Biochemist: What surface of the target does the binder cover?

Structural biologist: A patch of helix, strands and loops, where exposed phenylalanines lie beside aspartates, lysines and arginines. The target is the toxin component of a Flavobacterium toxin-antitoxin system, or possibly one domain of it. Every structure and outcome here is a computed prediction, not a laboratory measurement.

Biochemist: These are the starting sequences.

Target: MIIADENIPVPIIEKLRLANIETFSVFDNLRGISDKEIIEFAQNPPKIILTEDKDFGDLVFAYNQKKVSVILLRYHYLELEKIESILINFLQNHIVEEHSFIVITSKNIRIRKF

Binder: PKTPEELEQLEQDRRGLELGIIKYEVLIDDLRDAAESGAPGSLDEMARTRADLRRKIAAHRARIAEIEARRAQ

Predicted complex (target, then binder):
């Protein structure tokens, strides 16, 4: 299950759902929820947090989360459709292991275990 | 000294260093993209900042190697 941070564009969430990727929208369901609460929601069962905030890794570390993985999207807004396709293709062809920090851009995908 | 608590602290320290490396890599990518897009600012200053960030990454990797060596003993 993907947990989409409140800043993830709706078109990305819609494309994930059309691809049968279970996606929970923080914006739609949990107004004003703190980053700590998002991280605690994501750990049991272990989930993947989808975010555009490059500092989210600091929060995962600060809350000592051992089961959470993060996908960070970095793209120009004109590349939205491209990043959607890259993200979906990645999720359909890879198993995201626990403690993975994944940076997806229009040019590359970086994967680090942390 | 290698109590279970100390081993867990070493692992947490390693994870913090890995996350720091990720943050530095994102900053390097941002600076590279700004330089390629013609953003205002000195290209020399951007290159120097990227080089400094790479030195910080190397320092973090050296500290990770020290932690891994300590855990193995």
């Amino acid at each position: 299950m993907i947990i989409a941070d409140e800043n993830i564009p709706v078109p990305i969430i819609e494309k994930l759902r059309l691809a049968n990727i279970e996606t929970f929208s923080v914006f739609d369901n949990l107004r004003g929820i703190s980053d700590k609460e998002i991280i605690e929601f994501a750990q049991n069962p272990p989930k993947i947090i989808l975010t555009e905030d490059k500092d989210f890794g600091d929060l995962v570390f600060a809350y000592n989360q051992k089961k959470v993985s993060v996908i960070l999207l970095r793209y120009h807004y004109l590349e939205l459709e491209k990043i959607e396709s890259i993200l979906i293709n990645f999720l359909q062809n890879h198993i995201v292991e626990e403690h993975s920090f994944i940076v997806i851009t229009s040019k590359n995908i970086r994967i680090r275990k942390f | 000294p290698k109590t279970p608590e100390e081993l867990e602290q070493l692992e947490q320290d390693r994870r913090g260093l890995e996350l720091g490396i990720i943050k530095y890599e994102v900053l390097i990518d941002d600076l590279r993209d700004a330089a390629e897009s013609g953003a205002p600012g000195s290209l020399d200053e951007m290159a120097r900042t990227r080089a400094d960030l790479r030195r910080k990454i190397a320092a973090h990797r050296a500290r990770i190697a020290e932690i891994e060596a300590r855990r193995a003993q």

How do they meet?

Structural biologist: Mostly through the binder's first helix. Its Arg15, Leu19 and Ile22 cover the target's Phe61, Phe114 and Phe101, while acidic residues farther along pair with the target's Arg112, Arg110, Arg74 and Lys107. This is our reference, the best design so far, on which each set of binder mutations is made.

Biochemist: Is Glu18→Trp with His60→Asn a gain or a loss for binding?

Structural biologist: Seemingly neither; the prediction is a wash. Position 18 trades contact with the target's Phe114 for contact with its Arg112, and binder Leu19 shifts from Phe114 to the target's Asp58. Position 60, in the second helix, has no lasting contact either way. We keep the reference.

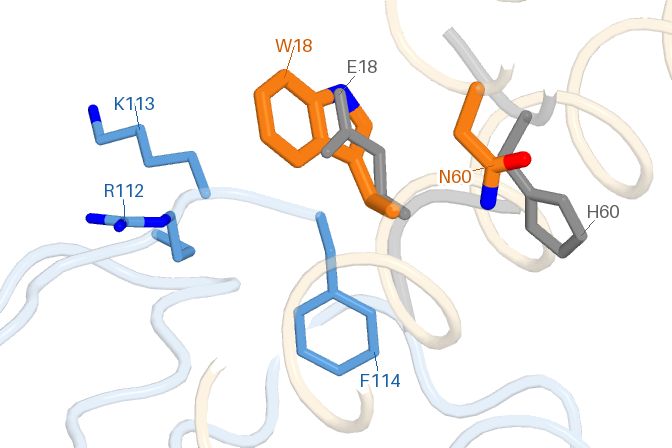
The Glu18→Trp, His60→Asn design near target Arg112, Lys113 and Phe114, with old side chains gray, new ones orange and target residues blue. The close-ups each come from a single predicted structure, whose polar contacts are dashed; the description keeps to bonds found in a majority of the models.

Biochemist: Can I order Gly16→Leu with Glu18→Trp without worrying about losing binding?

Structural biologist: Yes, predicted binding holds steady. Leu16 rests against the target's Phe61, which glycine only grazes, and binder Gln12 joins it there. Trp18 again leaves target Phe114 for Arg112. The added contact brings no net benefit, so neither mutation stays.

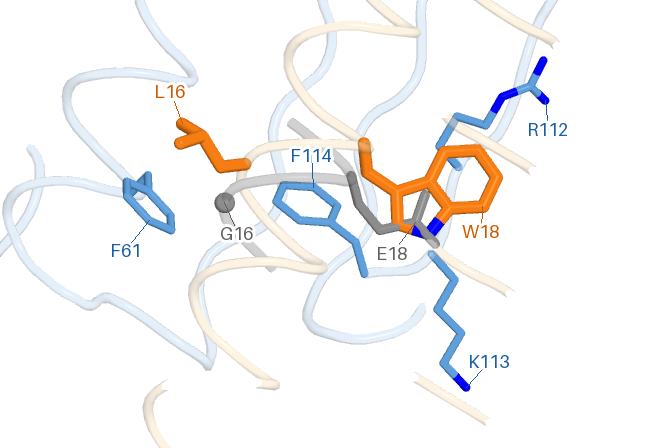
Gly16→Leu and Glu18→Trp with target Phe61, Arg112 and Phe114.

Biochemist: Is Ala39→Asp worth synthesizing if my goal is tighter binding?

Structural biologist: Probably not; modelled binding looks unchanged. This loop position makes no consistent contact with the target as either residue, so the new charge apparently has no partner. The reference stands.

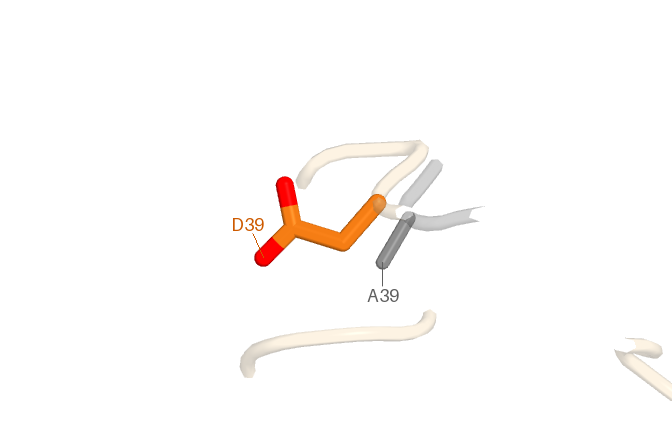
Ala39→Asp, with no target residue close enough to draw.

Biochemist: Which way does Glu8→Ile with Ile22→Leu move binding?

Structural biologist: Toward a predicted loss, so we leave both. In the reference, Glu8 forms a salt bridge with the target's Lys66, and Ile22 lies against its Phe101 and Arg112. Isoleucine cannot pair with a charge, and leucine branches differently, but the variant has no reliable placement to show which matters.

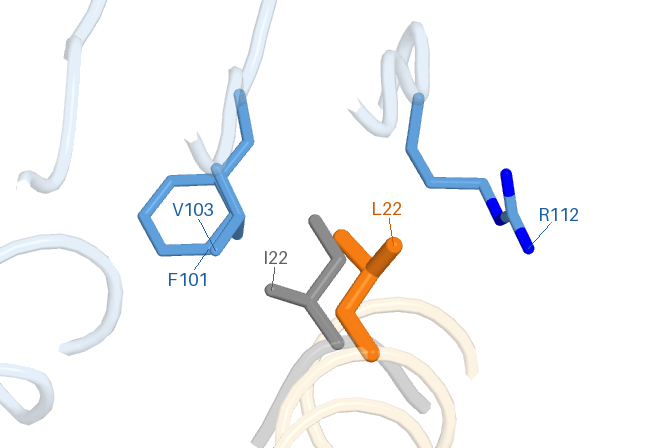
Ile22→Leu beside target Phe101, Val103 and Arg112.

Biochemist: Could I safely order Arg15→Tyr with Ile22→Thr?

Structural biologist: No, binding is expected to drop, and both are set aside. Arg15 normally lies across the target's Phe61 and Phe114. Tyrosine is stiffer, while threonine offers less hydrocarbon than Ile22 to the target's Phe101. Either might hurt, but the new binding arrangement is too uncertain to read.

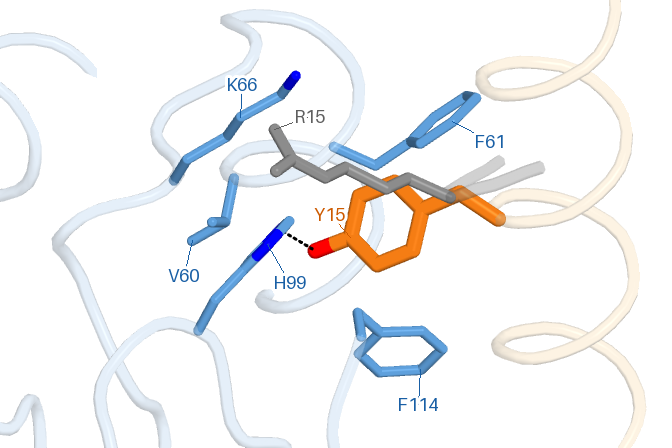
Arg15→Tyr among target Phe61, Lys66 and Phe114.

Biochemist: Does Gly16→Leu with Asp29→Pro merit synthesis?

Structural biologist: No, it is predicted to bind worse and has no dependable pose, so the reference remains. Leu16 is tolerated alongside Trp18, which casts suspicion on the proline. It removes Asp29's salt bridge to the target's Arg110 and, lacking a backbone amide hydrogen, may disrupt the binding helix.

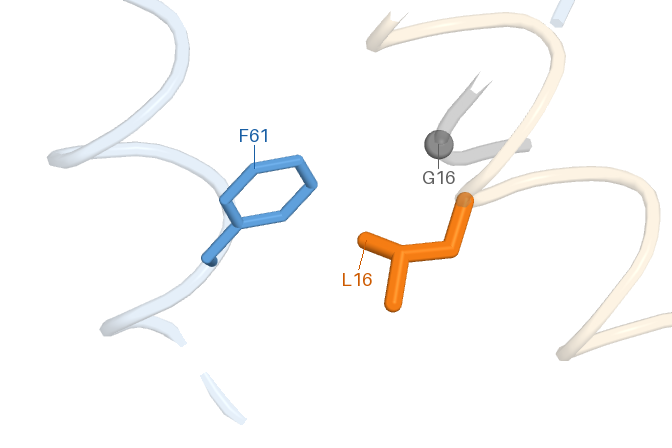
Gly16→Leu next to target Phe61.

Biochemist: Gain or loss for Ile22→Phe with Val26→Glu?

Structural biologist: About even in the prediction. Phe22 keeps the target's Phe101 and reaches its Gly57, Leu72 and Val103, but leaves Arg112. Glu26 replaces valine's packing against target Lys54, Arg74 and Val103 with a salt bridge to Arg74, which binder Asp29 also engages. Meanwhile, binder Glu18 and Leu19 lose target Phe114, and Glu8 loses its bridge. These shifts may cancel; neither mutation is kept.

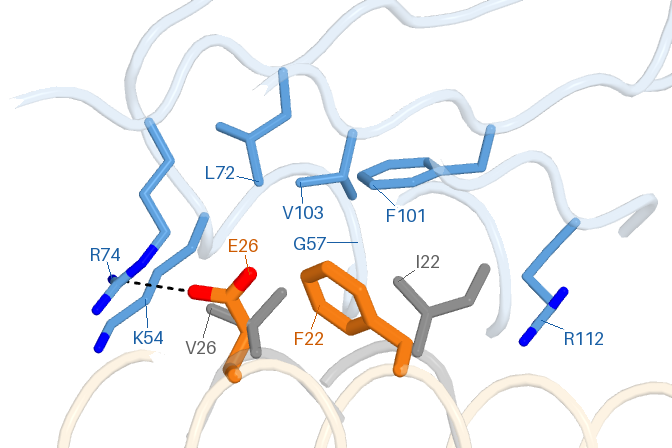
Ile22→Phe and Val26→Glu among target Leu72, Arg74, Phe101 and Val103.

Biochemist: Can I order Arg15→Met with Val26→Met without losing binding?

Structural biologist: Yes, modelled binding improves, and this becomes the reference. Met15 retains the target's Phe61 and Phe114 and adds its Lys66. Met26 gives up target Lys54 and Val103 but keeps Arg74 and reaches Leu72. Flexible, uncharged chains plausibly suit these rings and the hydrocarbon stems of basic residues, though the two mutations cannot be credited separately.

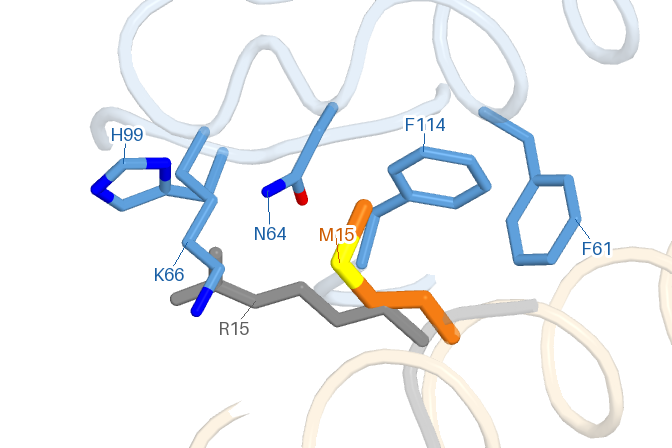
Arg15→Met with target Phe61, Asn64, Lys66 and Phe114.

Biochemist: Is Met15→Lys with Glu36→Leu worth making for tighter binding?

Structural biologist: No, predicted binding is far worse, with no trustworthy pose. Lysine puts a positive charge where Met15 touches the target's Lys66, and leucine cannot keep Glu36's bridge to its Lys107. The starting design accommodates Arg15, so that charge alone is an incomplete explanation. We retain Met15 and Glu36.

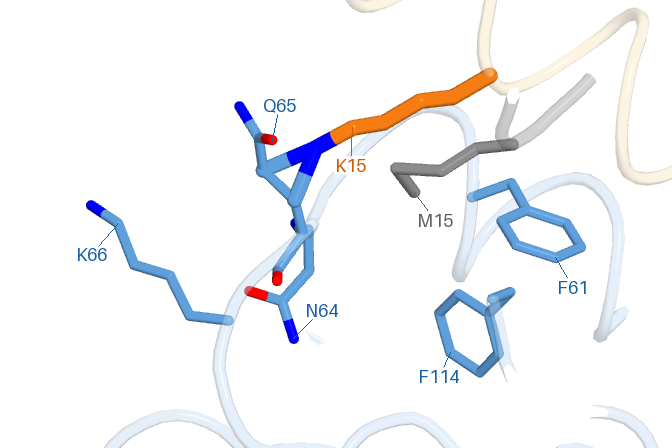
Met15→Lys near target Phe61, Lys66 and Phe114.

Biochemist: How do you read Glu8→Phe, as a gain or a loss?

Structural biologist: A loss, by prediction, so Glu8 stays. In this reference it hydrogen-bonds to the target's Asn64 and pairs with its Lys66. Phenylalanine only brushes Asn64, and binder Glu18 also stops packing against target Arg112. A greasy ring seems a poor match for this polar edge.

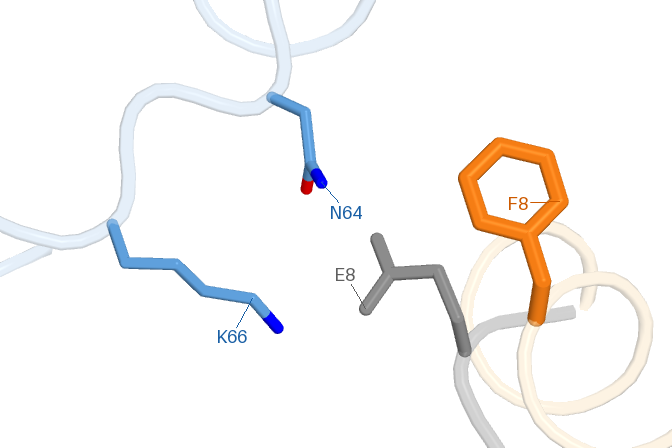
Glu8→Phe beside target Asn64 and Lys66.

Biochemist: Can I order Met15→Trp with Asp30→Ile without worry?

Structural biologist: No, expected binding falls sharply, and we keep neither. Tryptophan may crowd the spot Met15 fills between the target's Phe61, Lys66 and Phe114, and isoleucine removes Asp30's salt bridge to its Arg74. With no credible pose, the blame stays undivided.

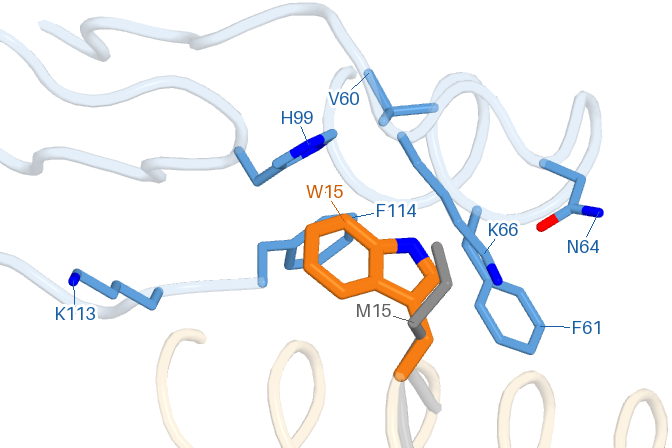
Met15→Trp laid onto the earlier design's pose, among target Phe61, Lys66 and Phe114.

Biochemist: Would Glu18→Trp with Leu19→Asn be worth synthesizing?

Structural biologist: Yes, it is predicted to bind better and becomes the reference. Trp18 gives up glutamate's salt bridge to the target's Arg112 but packs against that residue, Phe61 and Phe114. Where Leu19 lies against target Gly57, Asp58 and Phe114, Asn19 hydrogen-bonds to Asp58 and touches Phe61. Binder Ile22 also reaches Phe61, and Met26 gains a backbone hydrogen bond to target Arg74, although Glu8's bridge goes. Trp18 brings no gain in the earlier designs with Leu19, so it may need these new neighbours; Asn19 could also contribute directly.

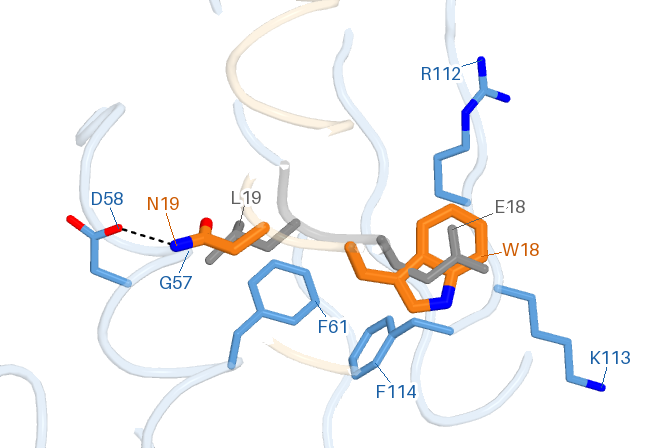
Glu18→Trp and Leu19→Asn with target Asp58, Phe61, Arg112 and Phe114.

Biochemist: Is Trp18→Arg a gain or a loss?

Structural biologist: A large predicted loss, and the binder no longer settles convincingly on the target. The mutation removes the ring spanning target Phe61, Arg112 and Phe114, and brings positive charge toward Arg112. Glutamate is tolerated here in earlier designs, so repulsion may compound the lost packing. Trp18 stays.

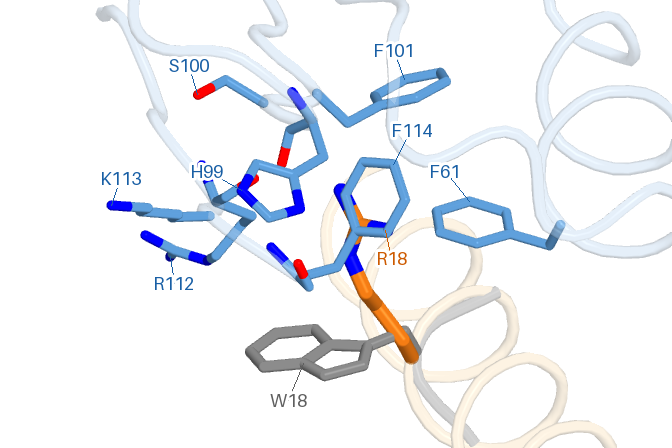
Trp18→Arg laid onto the earlier design's pose, near target Phe61, Arg112 and Phe114.

Biochemist: Can I order the binder's Arg61→Glu without losing binding?

Structural biologist: Yes, computed binding improves, making this the reference. Arg61, in the binder's second helix, sits close to the like-charged Arg112 of the target; glutamate forms a salt bridge with it. Binder Arg32 also gains a hydrogen bond to target Asn108. With only one mutation, turning repulsion into attraction is the likeliest explanation.

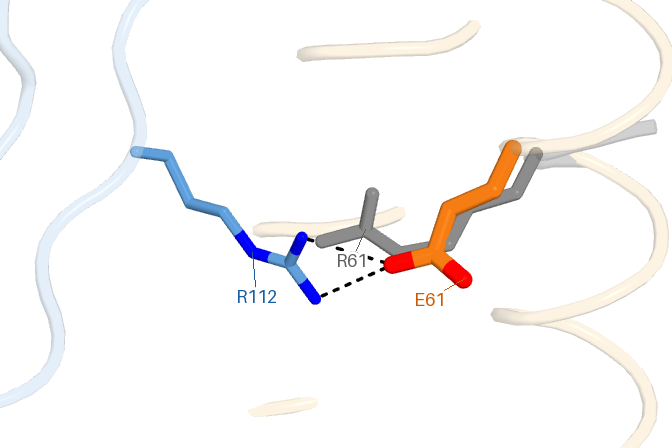
Binder Arg61→Glu beside target Arg112.

Biochemist: Is Glu25→Ala with Glu36→Ala worth making?

Structural biologist: No, it is predicted to bind far worse, so both glutamates stay. Glu25 lies against the target's Arg110 and bridges to its Arg112, which alanine scarcely reaches. Ala36 loses the bridge to target Lys107. Binder Met26 and Asp29 also lose hydrogen bonds, suggesting that removing the two acids loosens this whole stretch.

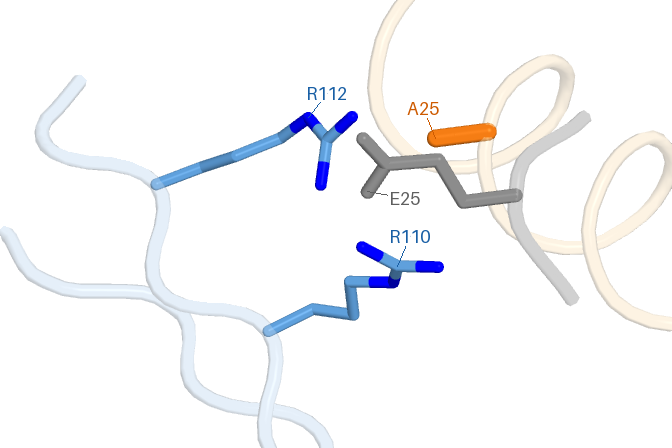
Glu25→Ala with target Arg110 and Arg112.

Biochemist: Gain or loss for Asn19→Met with Asp29→Thr?

Structural biologist: A large loss in the prediction, and neither is adopted. Met19 still touches the target's Asp58 and Phe61, but without asparagine's hydrogen bond. Thr29 only skims target Asn108 and Arg110, where aspartate makes a hydrogen bond and a salt bridge. Met26's backbone bond to target Arg74 also disappears. Leucine is workable at 19 earlier, so I suspect the lost acid, but neither mutation is isolated.

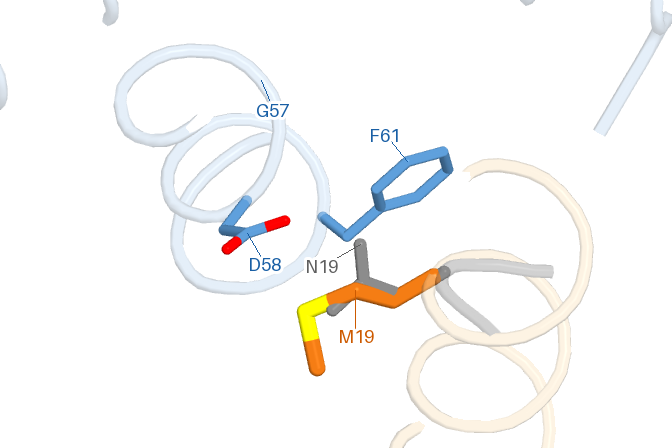
Asn19→Met beside target Gly57, Asp58 and Phe61.

Biochemist: Which design is best overall?

Structural biologist: The one carrying Arg15→Met, Glu18→Trp, Leu19→Asn, Val26→Met and Arg61→Glu. It is predicted to bind far better than the start, with a confidently modelled interface.

Final binder: PKTPEELEQLEQDRMGLWNGIIKYEMLIDDLRDAAESGAPGSLDEMARTRADLRRKIAAHEARIAEIEARRAQ

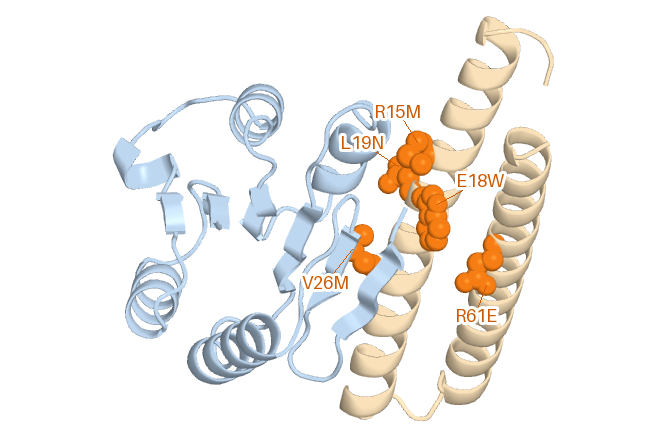
The final complex, with the target pale blue, the binder pale orange and side chains that differ from the start as orange spheres.

Biochemist: So what does this target want from a binder?

Structural biologist: The predictions favor a hydrophobic cluster with polar partners around it. Binder Met15, Trp18 and Ile22 together cover the target's Phe61, Phe101 and Phe114, while a flexible Met26 lies against its Arg74. Asn19 and Lys23 offer the target's Asp58 a hydrogen bond and a positive charge. Acids meet the basic stretch: binder Glu25 and Glu61 for target Arg112, Asp29 for Arg110, Asp30 for Arg74, and Asp33 and Glu36 for Lys107.

They disfavor arginine at binder positions 18 and 61, near target Arg112, and phenylalanine at 8. From paired mutations, and so less certainly, they also argue against stripping those acids, putting proline in the binding helix, placing rings or lysine at 15, or using leucine or threonine at 22.